Biochemist: The target is the PsbP C-terminal domain-containing protein from Devosia sp. Root635: MENRAMTPARLTAVILFSVLATADGYAAPFQDPRSGIRVDVGDAYAIASEPVAGQPDASMIFINPRDTRHPFVPDSQTPMCVFTQWPDADFASMTQAEIDADAPNWPADIVADMAGTAALESAAPFEHQGLAGMEVVTRLTQSVTNEDYLVFFALATPAGRASLACAATDETLADALPVYRRVRDGITLPQ

The starting minibinder is: MKPFLSREEAERLYKVFLKAFDDDVDFSDLDEEEVQLFYEFLNLILWFHDNIFSKSIKKRREK

Modelled complex:
Amino acid sequence: MENRAMTPARLTAVILFSVLATADGYAAPFQDPRSGIRVDVGDAYAIASEPVAGQPDASMIFINPRDTRHPFVPDSQTPMCVFTQWPDADFASMTQAEIDADAPNWPADIVADMAGTAALESAAPFEHQGLAGMEVVTRLTQSVTNEDYLVFFALATPAGRASLACAATDETLADALPVYRRVRDGITLPQ
Amino acid sequence: MKPFLSREEAERLYKVFLKAFDDDVDFSDLDEEEVQLFYEFLNLILWFHDNIFSKSIKKRREK
């Protein structure tokens, strides 16, 4: 008597789900090959990185939502945020602990150097990758486009000084800050 | 103070920015006023970046 029973191998045909990690993301996080800086802010954003002429080790990274102008500054043709990182010989001679202890002074440095161009609206410490940083909101005396504020997230390491700069208006600052803090959190500096 | 970027470099960076967020951008007729505002904005950002850190560190370390 010949039986045509299904073999266990037919019933247990293995379906590999090895693509789940790639299926959940649009692409690997952006990585700037010059600086090693990584930007993981999701696929709703376009990321572009370029060297700065005359600054061979510097990086400038533009971050903006895809297919739209600045979401928080009306009629602006500028990027939502610009990340800048430069080598700095003074920081290169310091430990991270010394740099972190210096961070609380940076809001006062901005006010002292930019008097007449901008005023300090607020300053708040944050921690990122174990680094001490300062969130600094400045109110501009004169806008370049329609912005009233520049928001800076400042960090430094022995590898250099870094800032994420984002613009907002009187009407949008409160809504923009949580978004800008999430962009900051998506940036990874090399250690 | 000398600007951090030339006008020519700012125009190049503006094209990079536009290409990254607008798939349909046409570079043959860039708005010169938009390039000028982009130039001024980037130089302002870079002046802030330079001033956040460097002056105060020099003062503190000189003591």
């Amino acid at each position: 008597m010949e039986n045509r029973a299904m073999t266990p191998a037919r019933l247990t045909a293995v379906i590999l789900f090895s693509v789940l990690a790639t299926a959940d993301g649009y692409a690997a996080p952006f990585q700037d090959p010059r600086s090693g800086i990584r930007v993981d802010v999701g696929d709703a954003y376009a990321i572009a990185s370029e060297p700065v002429a005359g600054q061979p080790d510097a990086s400038m990274i533009f971050i903006n939502p895809r297919d739209t102008r600045h979401p928080f500054v009306p009629d602006s043709q500028t990027p939502m945020c610009v990340f800048t990182q430069w080598p700095d010989a003074d920081f290169a001679s310091m430990t991270q602990a010394e740099i972190d202890a210096d961070a609380p002074n940076w809001p006062a440095d901005i006010v002292a150097d930019m008097a007449g161009t901008a005023a300090l609206e607020s300053a708040a410490p944050f921690e990122h990758q174990g680094l001490a940083g300062m969130e600094v909101v400045t109110r501009l005396t004169q806008s370049v486009t329609n912005e009233d504020y520049l928001v800076f997230f400042a960090l430094a390491t022995p590898a250099g000084r870094a800032s994420l700069a984002c613009a907002a208006t009187d009407e949008t600052l409160a809504d923009a800050l949580p978004v800008y803090r999430r962009v900051r959190d998506g940036i990874t500096l090399p250690q | 103070m000398k600007p951090f970027l030339s006008r020519e470099e700012a125009e190049r960076l503006y094209k990079v920015f536009l290409k990254a967020f607008d798939d349909d951008v046409d570079f043959s007729d860039l708005d010169e006023e938009e390039v000028q505002l982009f130039y001024e904005f980037l130089n302002l950002i870079l002046w802030f970046h330079d001033n956040i850190f460097s002056k105060s560190i020099k003062k503190r370390r000189e003591k």

Structural biologist: All structures and binding effects here are computed, and would need confirming by experiment.

Biochemist: What is your verdict on F21H/D22H?

Structural biologist: Binder Phe21 touches target Thr68 and shares a backbone hydrogen bond with Asp67, which binder Asp22 only grazes. The prediction is neutral, so the starting design remains our template. His21 keeps that bond and adds others to the target's Ala46 and Asn64 backbones, to no evident benefit.

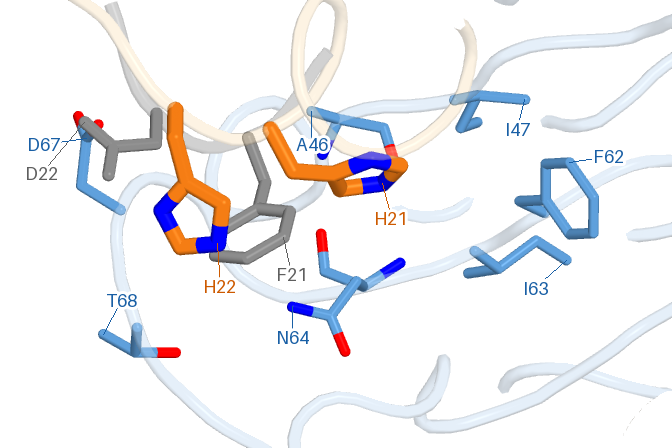
F21H/D22H beside target Ala46, Asn64 and Asp67, with old side chains gray, new ones orange and target residues blue. In every panel, a dashed line is a polar contact in that particular model; the discussion ignores those that don't recur across predictions.

Biochemist: Before I order F21W/D50N/I52H, is it expected to hurt binding?

Structural biologist: Besides Phe21, this changes Asp50, which pairs with target Arg161, and Ile52, which rests against target Trp106, Ile110 and Phe152. Yes, predicted binding suffers badly, and no reliable complex emerges. Putting polar histidine in a hydrophobic patch may contribute.

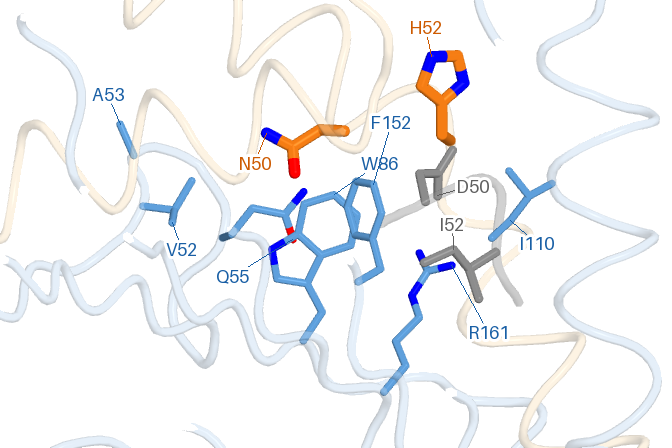
I52H and D50N overlaid on the template's pose, near target Ile110, Phe152 and Arg161.

Biochemist: Is F17S/F38W/E40R predicted to bind better?

Structural biologist: Binder Phe17 and Phe38 both cover target Phe62, Thr78 and Pro79, while Glu40 skims target Val144. No, it is predicted to bind worse. Ser17 reaches only Phe62, and Trp38 loses that contact, suggesting a disrupted aromatic cluster.

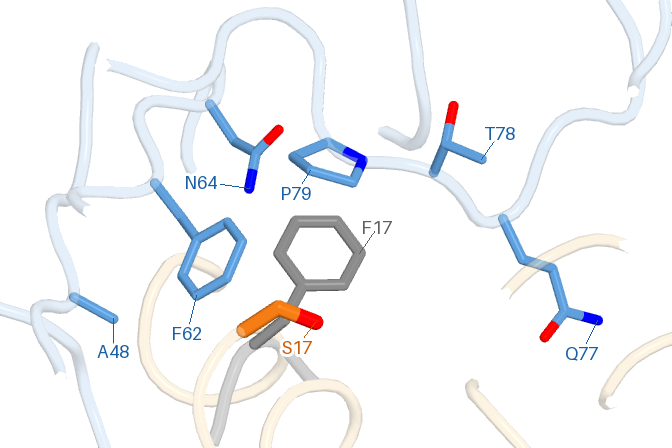
F17S near target Phe62, Asn64, Thr78 and Pro79.

Biochemist: How does R12K/N51D affect computed binding strength?

Structural biologist: Arg12 forms a salt bridge with target Glu50, and Asn51 lies against target Asp113 and Met114. Predicted strength drops sharply, with no trustworthy binding geometry. Repulsion between the new aspartate and Asp113 is one plausible cause.

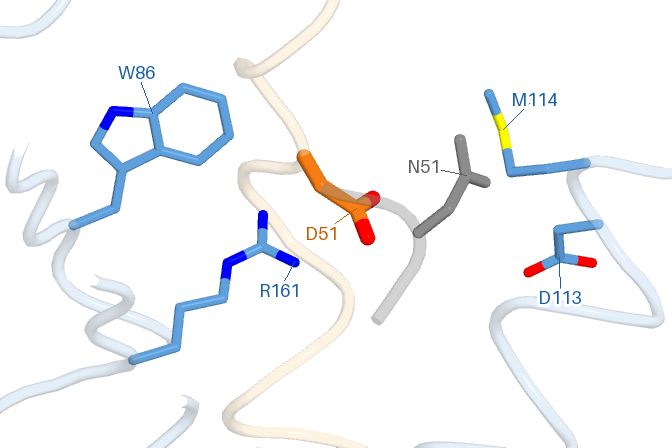
N51D overlaid on the template's pose, near target Asp113 and Met114.

Biochemist: Does L13A/L37Y improve predicted recognition?

Structural biologist: Leu13 touches target Glu50 and Phe62; Leu37 touches target Gln77, Val144 and Thr145. No, modelled recognition is about the same. Ala13 keeps both partners and Tyr37 only Thr145, so these sites seem tolerant. The binder's Arg12 salt bridge also disappears, without net cost.

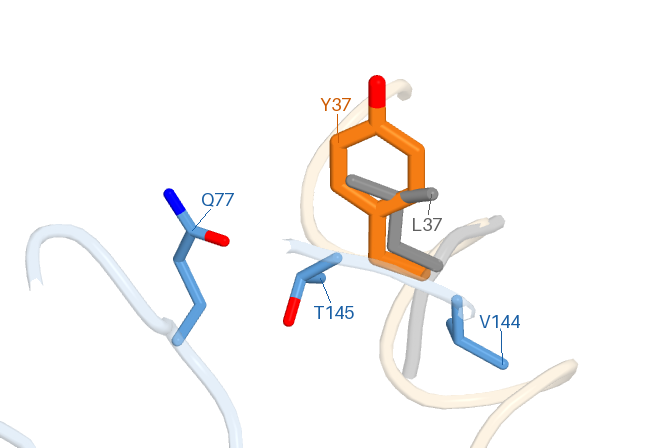
L37Y near target Gln77, Val144 and Thr145.

Biochemist: Is P3Y/N51A expected to bind worse than the template?

Structural biologist: Pro3, in the binder's opening loop, has no lasting contact, while Asn51 in its second helix meets target Asp113 and Met114. No, it is predicted to bind better, and this candidate becomes the template. Tyr3 finds no stable partner, and Ala51 keeps both neighbours. Alanine may favor the helix and suit the nonpolar methionine, though neither mutation is tested alone.

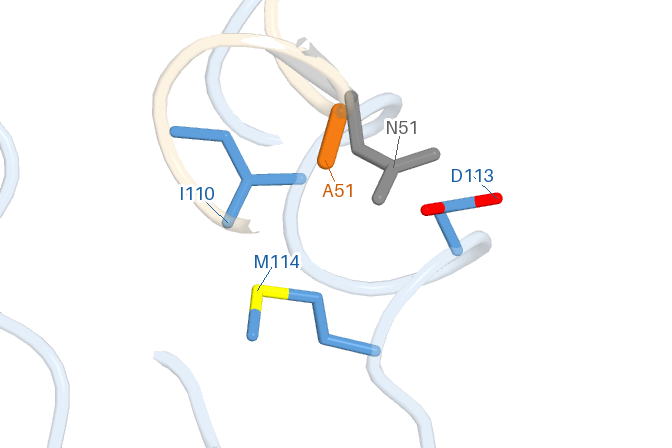
N51A near target Ile110, Asp113 and Met114.

Biochemist: How would you judge E9W/F17Q/F48W?

Structural biologist: Glu9 hydrogen-bonds to the target's Ala53 backbone, Phe17 covers the target's Phe62 patch, and Phe48 nestles among target Ile110, Met114, Leu140, Leu150 and Phe152. Unfavorable; predicted binding goes down. Trp9 leans on target Pro51 and Ala53, and Trp48 keeps most contacts. Gln17 trades broad packing for a hydrogen bond to target Asn64, probably a poor exchange.

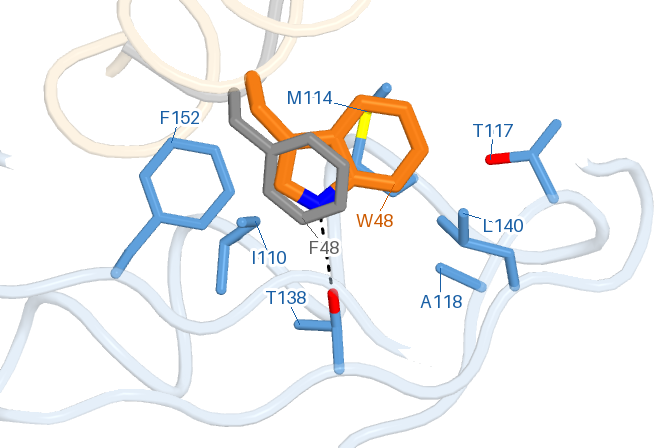
F48W among target Ile110, Met114, Leu140 and Phe152.

Biochemist: Would E9L/R12N/H49L hurt modelled binding?

Structural biologist: Glu9 and Arg12 hold the target's Glu50 to Ala53 stretch. His49 sits against target Thr84 and Trp86, hydrogen-bonding to Ser163 and the Arg161 backbone. Yes, computed binding suffers greatly, and the binder cannot be placed reliably. Leucine cannot replace those side-chain hydrogen bonds, which may be part of the cost.

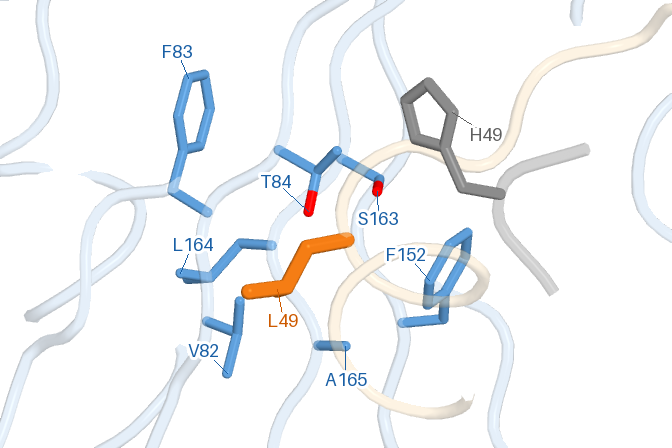
H49L overlaid on the template's pose, near target Thr84 and Ser163.

Biochemist: Is F38L/F48W predicted to be a better binder?

Structural biologist: Phe38 contacts target Phe62 and Pro79, and Phe48 occupies the hydrophobic pocket around target Leu140. No, it is expected to bind far worse, with no dependable pose. The earlier Trp48 candidate still docks, so shrinking binder residue 38 may add to the damage, although the accompanying mutations differ.

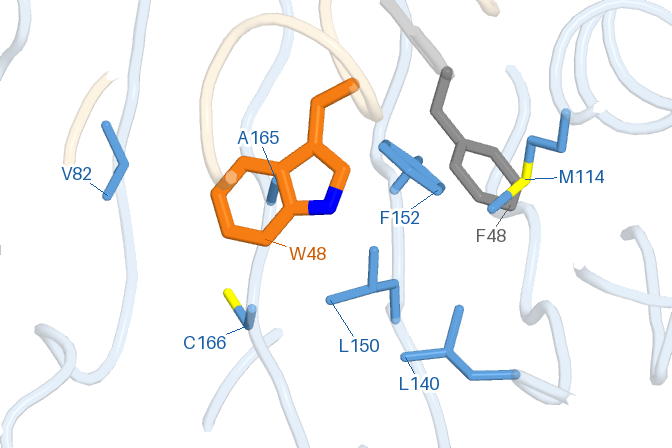
F48W near target Met114, Leu140, Leu150 and Phe152.

Biochemist: What is the impact of F21L/F53W/R60F?

Structural biologist: In this template Phe21 spreads over the target's Ala46 to Ala48 stretch and Asn64. Phe53 fits among target Phe91, Trp106 and Ala154, and Arg60 pairs with target Asp102 and Asp109. Computed binding strength falls steeply, leaving the geometry uncertain. Tryptophan may be too bulky, and phenylalanine offers those acids no countercharge.

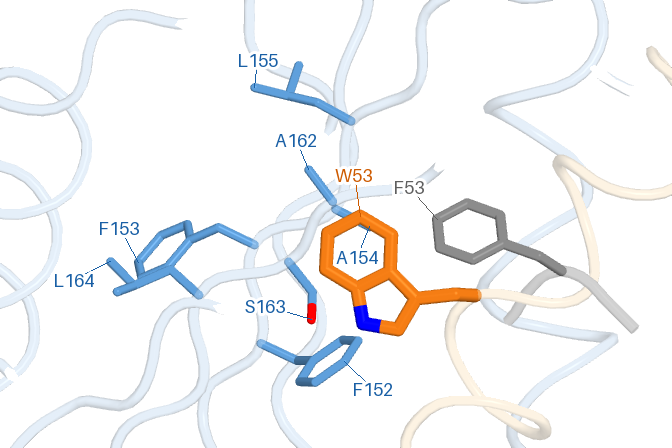
F53W overlaid on the template's pose, near target Ala154, Leu155 and Ala162.

Biochemist: Is E9R/F21M/F53H expected to recognize the target better?

Structural biologist: Glu9 bonds to target Ala53, Phe21 lies by target Ala46, and Phe53 meets target Phe91 and Trp106. No, predicted recognition is much worse, without a credible complex. Both candidates replacing Phe53 fare badly, hinting that its ring has the size and hydrophobicity this pocket prefers.

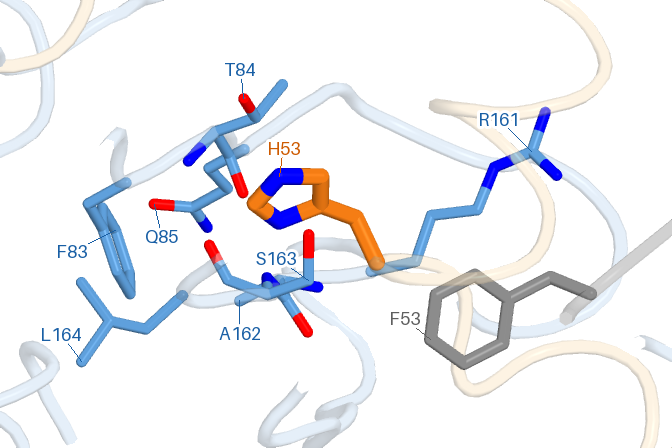
F53H overlaid on the template's pose, near target Arg161 and Ala162.

Biochemist: Is weaker binding expected from W47M/S56Y?

Structural biologist: Trp47 hydrogen-bonds to target Asp113 and touches Met114 and Thr117; Ser56 bonds to target Asp109. No, it is predicted to roughly match the template, which stays. Met47 retains only Met114, while Tyr56 reaches target Phe91 and Met94 and bonds to Asp102 and Trp106. Gains and losses may cancel.

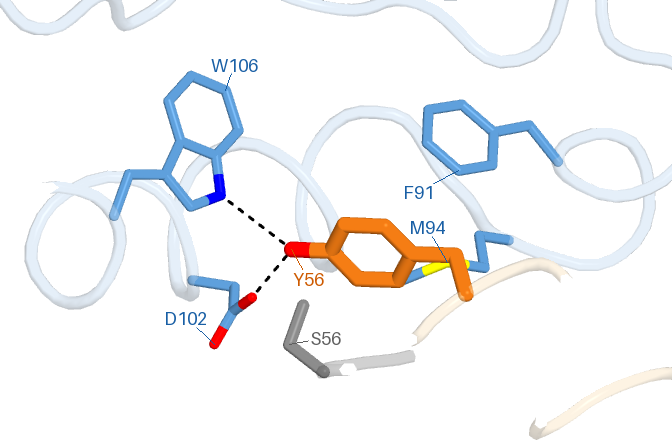
S56Y near target Phe91, Met94, Asp102 and Trp106, with the template overlaid on the new pose.

Biochemist: And your verdict on E34M/L42Q?

Structural biologist: Glu34 only brushes target Gln77, whereas Leu42 presses against target Met60 and Phe62. Strongly unfavorable; predicted binding falls, and no convincing arrangement appears. Polar glutamine on that greasy surface seems the likelier cause.

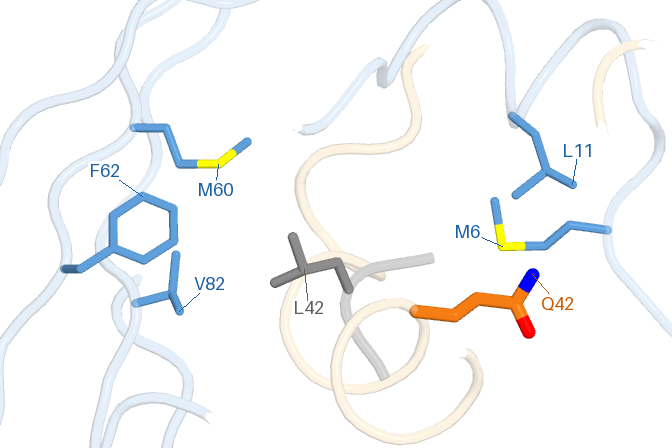
L42Q near target Met60, Phe62 and Val82.

Biochemist: If I order L5K/R12K, am I giving up predicted binding?

Structural biologist: Leu5 touches target Val52, and Arg12 engages target Glu50 and the Pro51 backbone. Yes, a great deal, by the prediction. Neither lysine holds a contact. Positive charge alone apparently does not replace arginine's branched hydrogen-bonding group, though losing the leucine may matter too.

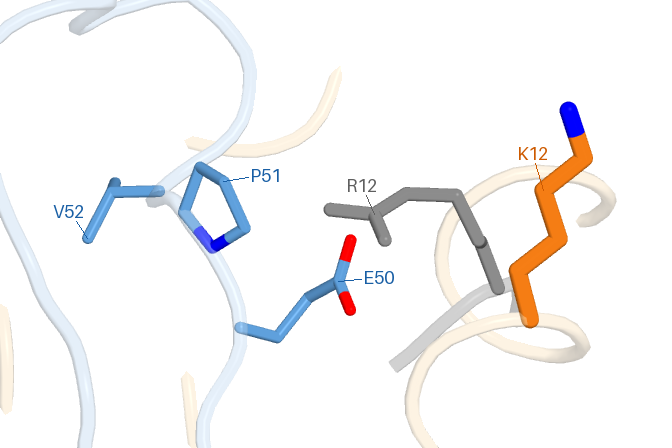
R12K near target Glu50, Pro51 and Val52.

Biochemist: Is F21L/L37E/I52A predicted to bind better?

Structural biologist: Phe21 covers the patch around target Ala46 and Asn64, Leu37 touches target Val144 and Thr145, and Ile52 meets target Trp106, Ile110, Phe152 and Ala154. Yes, predicted binding goes up, making this the template. Glu37 hydrogen-bonds to target Thr145 and the Gln77 backbone. Leu21 keeps only Asn64, and Ala52 keeps Ile110 and Phe152. Glutamate's fit between polar loops may explain the gain, but the mutations are not separated.

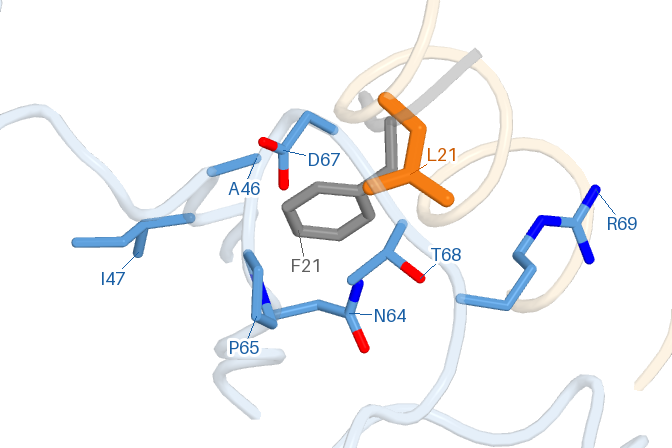
F21L near target Ala46, Asn64 and Thr68.

Biochemist: Which design is best overall?

Structural biologist: That one, carrying P3Y/F21L/L37E/N51A/I52A and predicted to bind far better than the start: MKYFLSREEAERLYKVFLKALDDDVDFSDLDEEEVQEFYEFLNLILWFHDAAFSKSIKKRREK

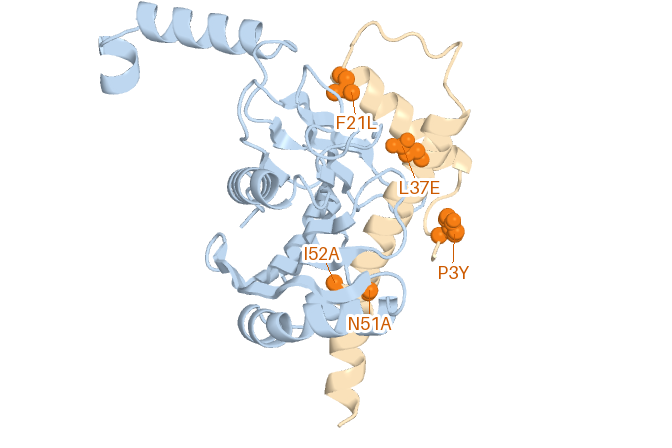
The final complex, with the target pale blue, the binder pale orange and side chains changed from the start as orange spheres.

Biochemist: So what does this target want from a binder?

Structural biologist: The predictions favor a hydrophobic face, with binder Phe17, Phe38 and Leu42 over the target's Met60, Phe62 and Pro79, and binder Phe48 and Phe53 in their pockets. Around it they favor matched polar groups: Arg12 for target Glu50, Glu37 for target Thr145, His49 for target Ser163, and Arg60 for target Asp102 and Asp109. Alanine suits binder positions 51 and 52, and leucine suffices at 21.

They argue against polar residues on the hydrophobic face, tryptophan in place of its phenylalanines, and an acid at binder position 51. Since every candidate combines mutations, each single-position preference remains an inference.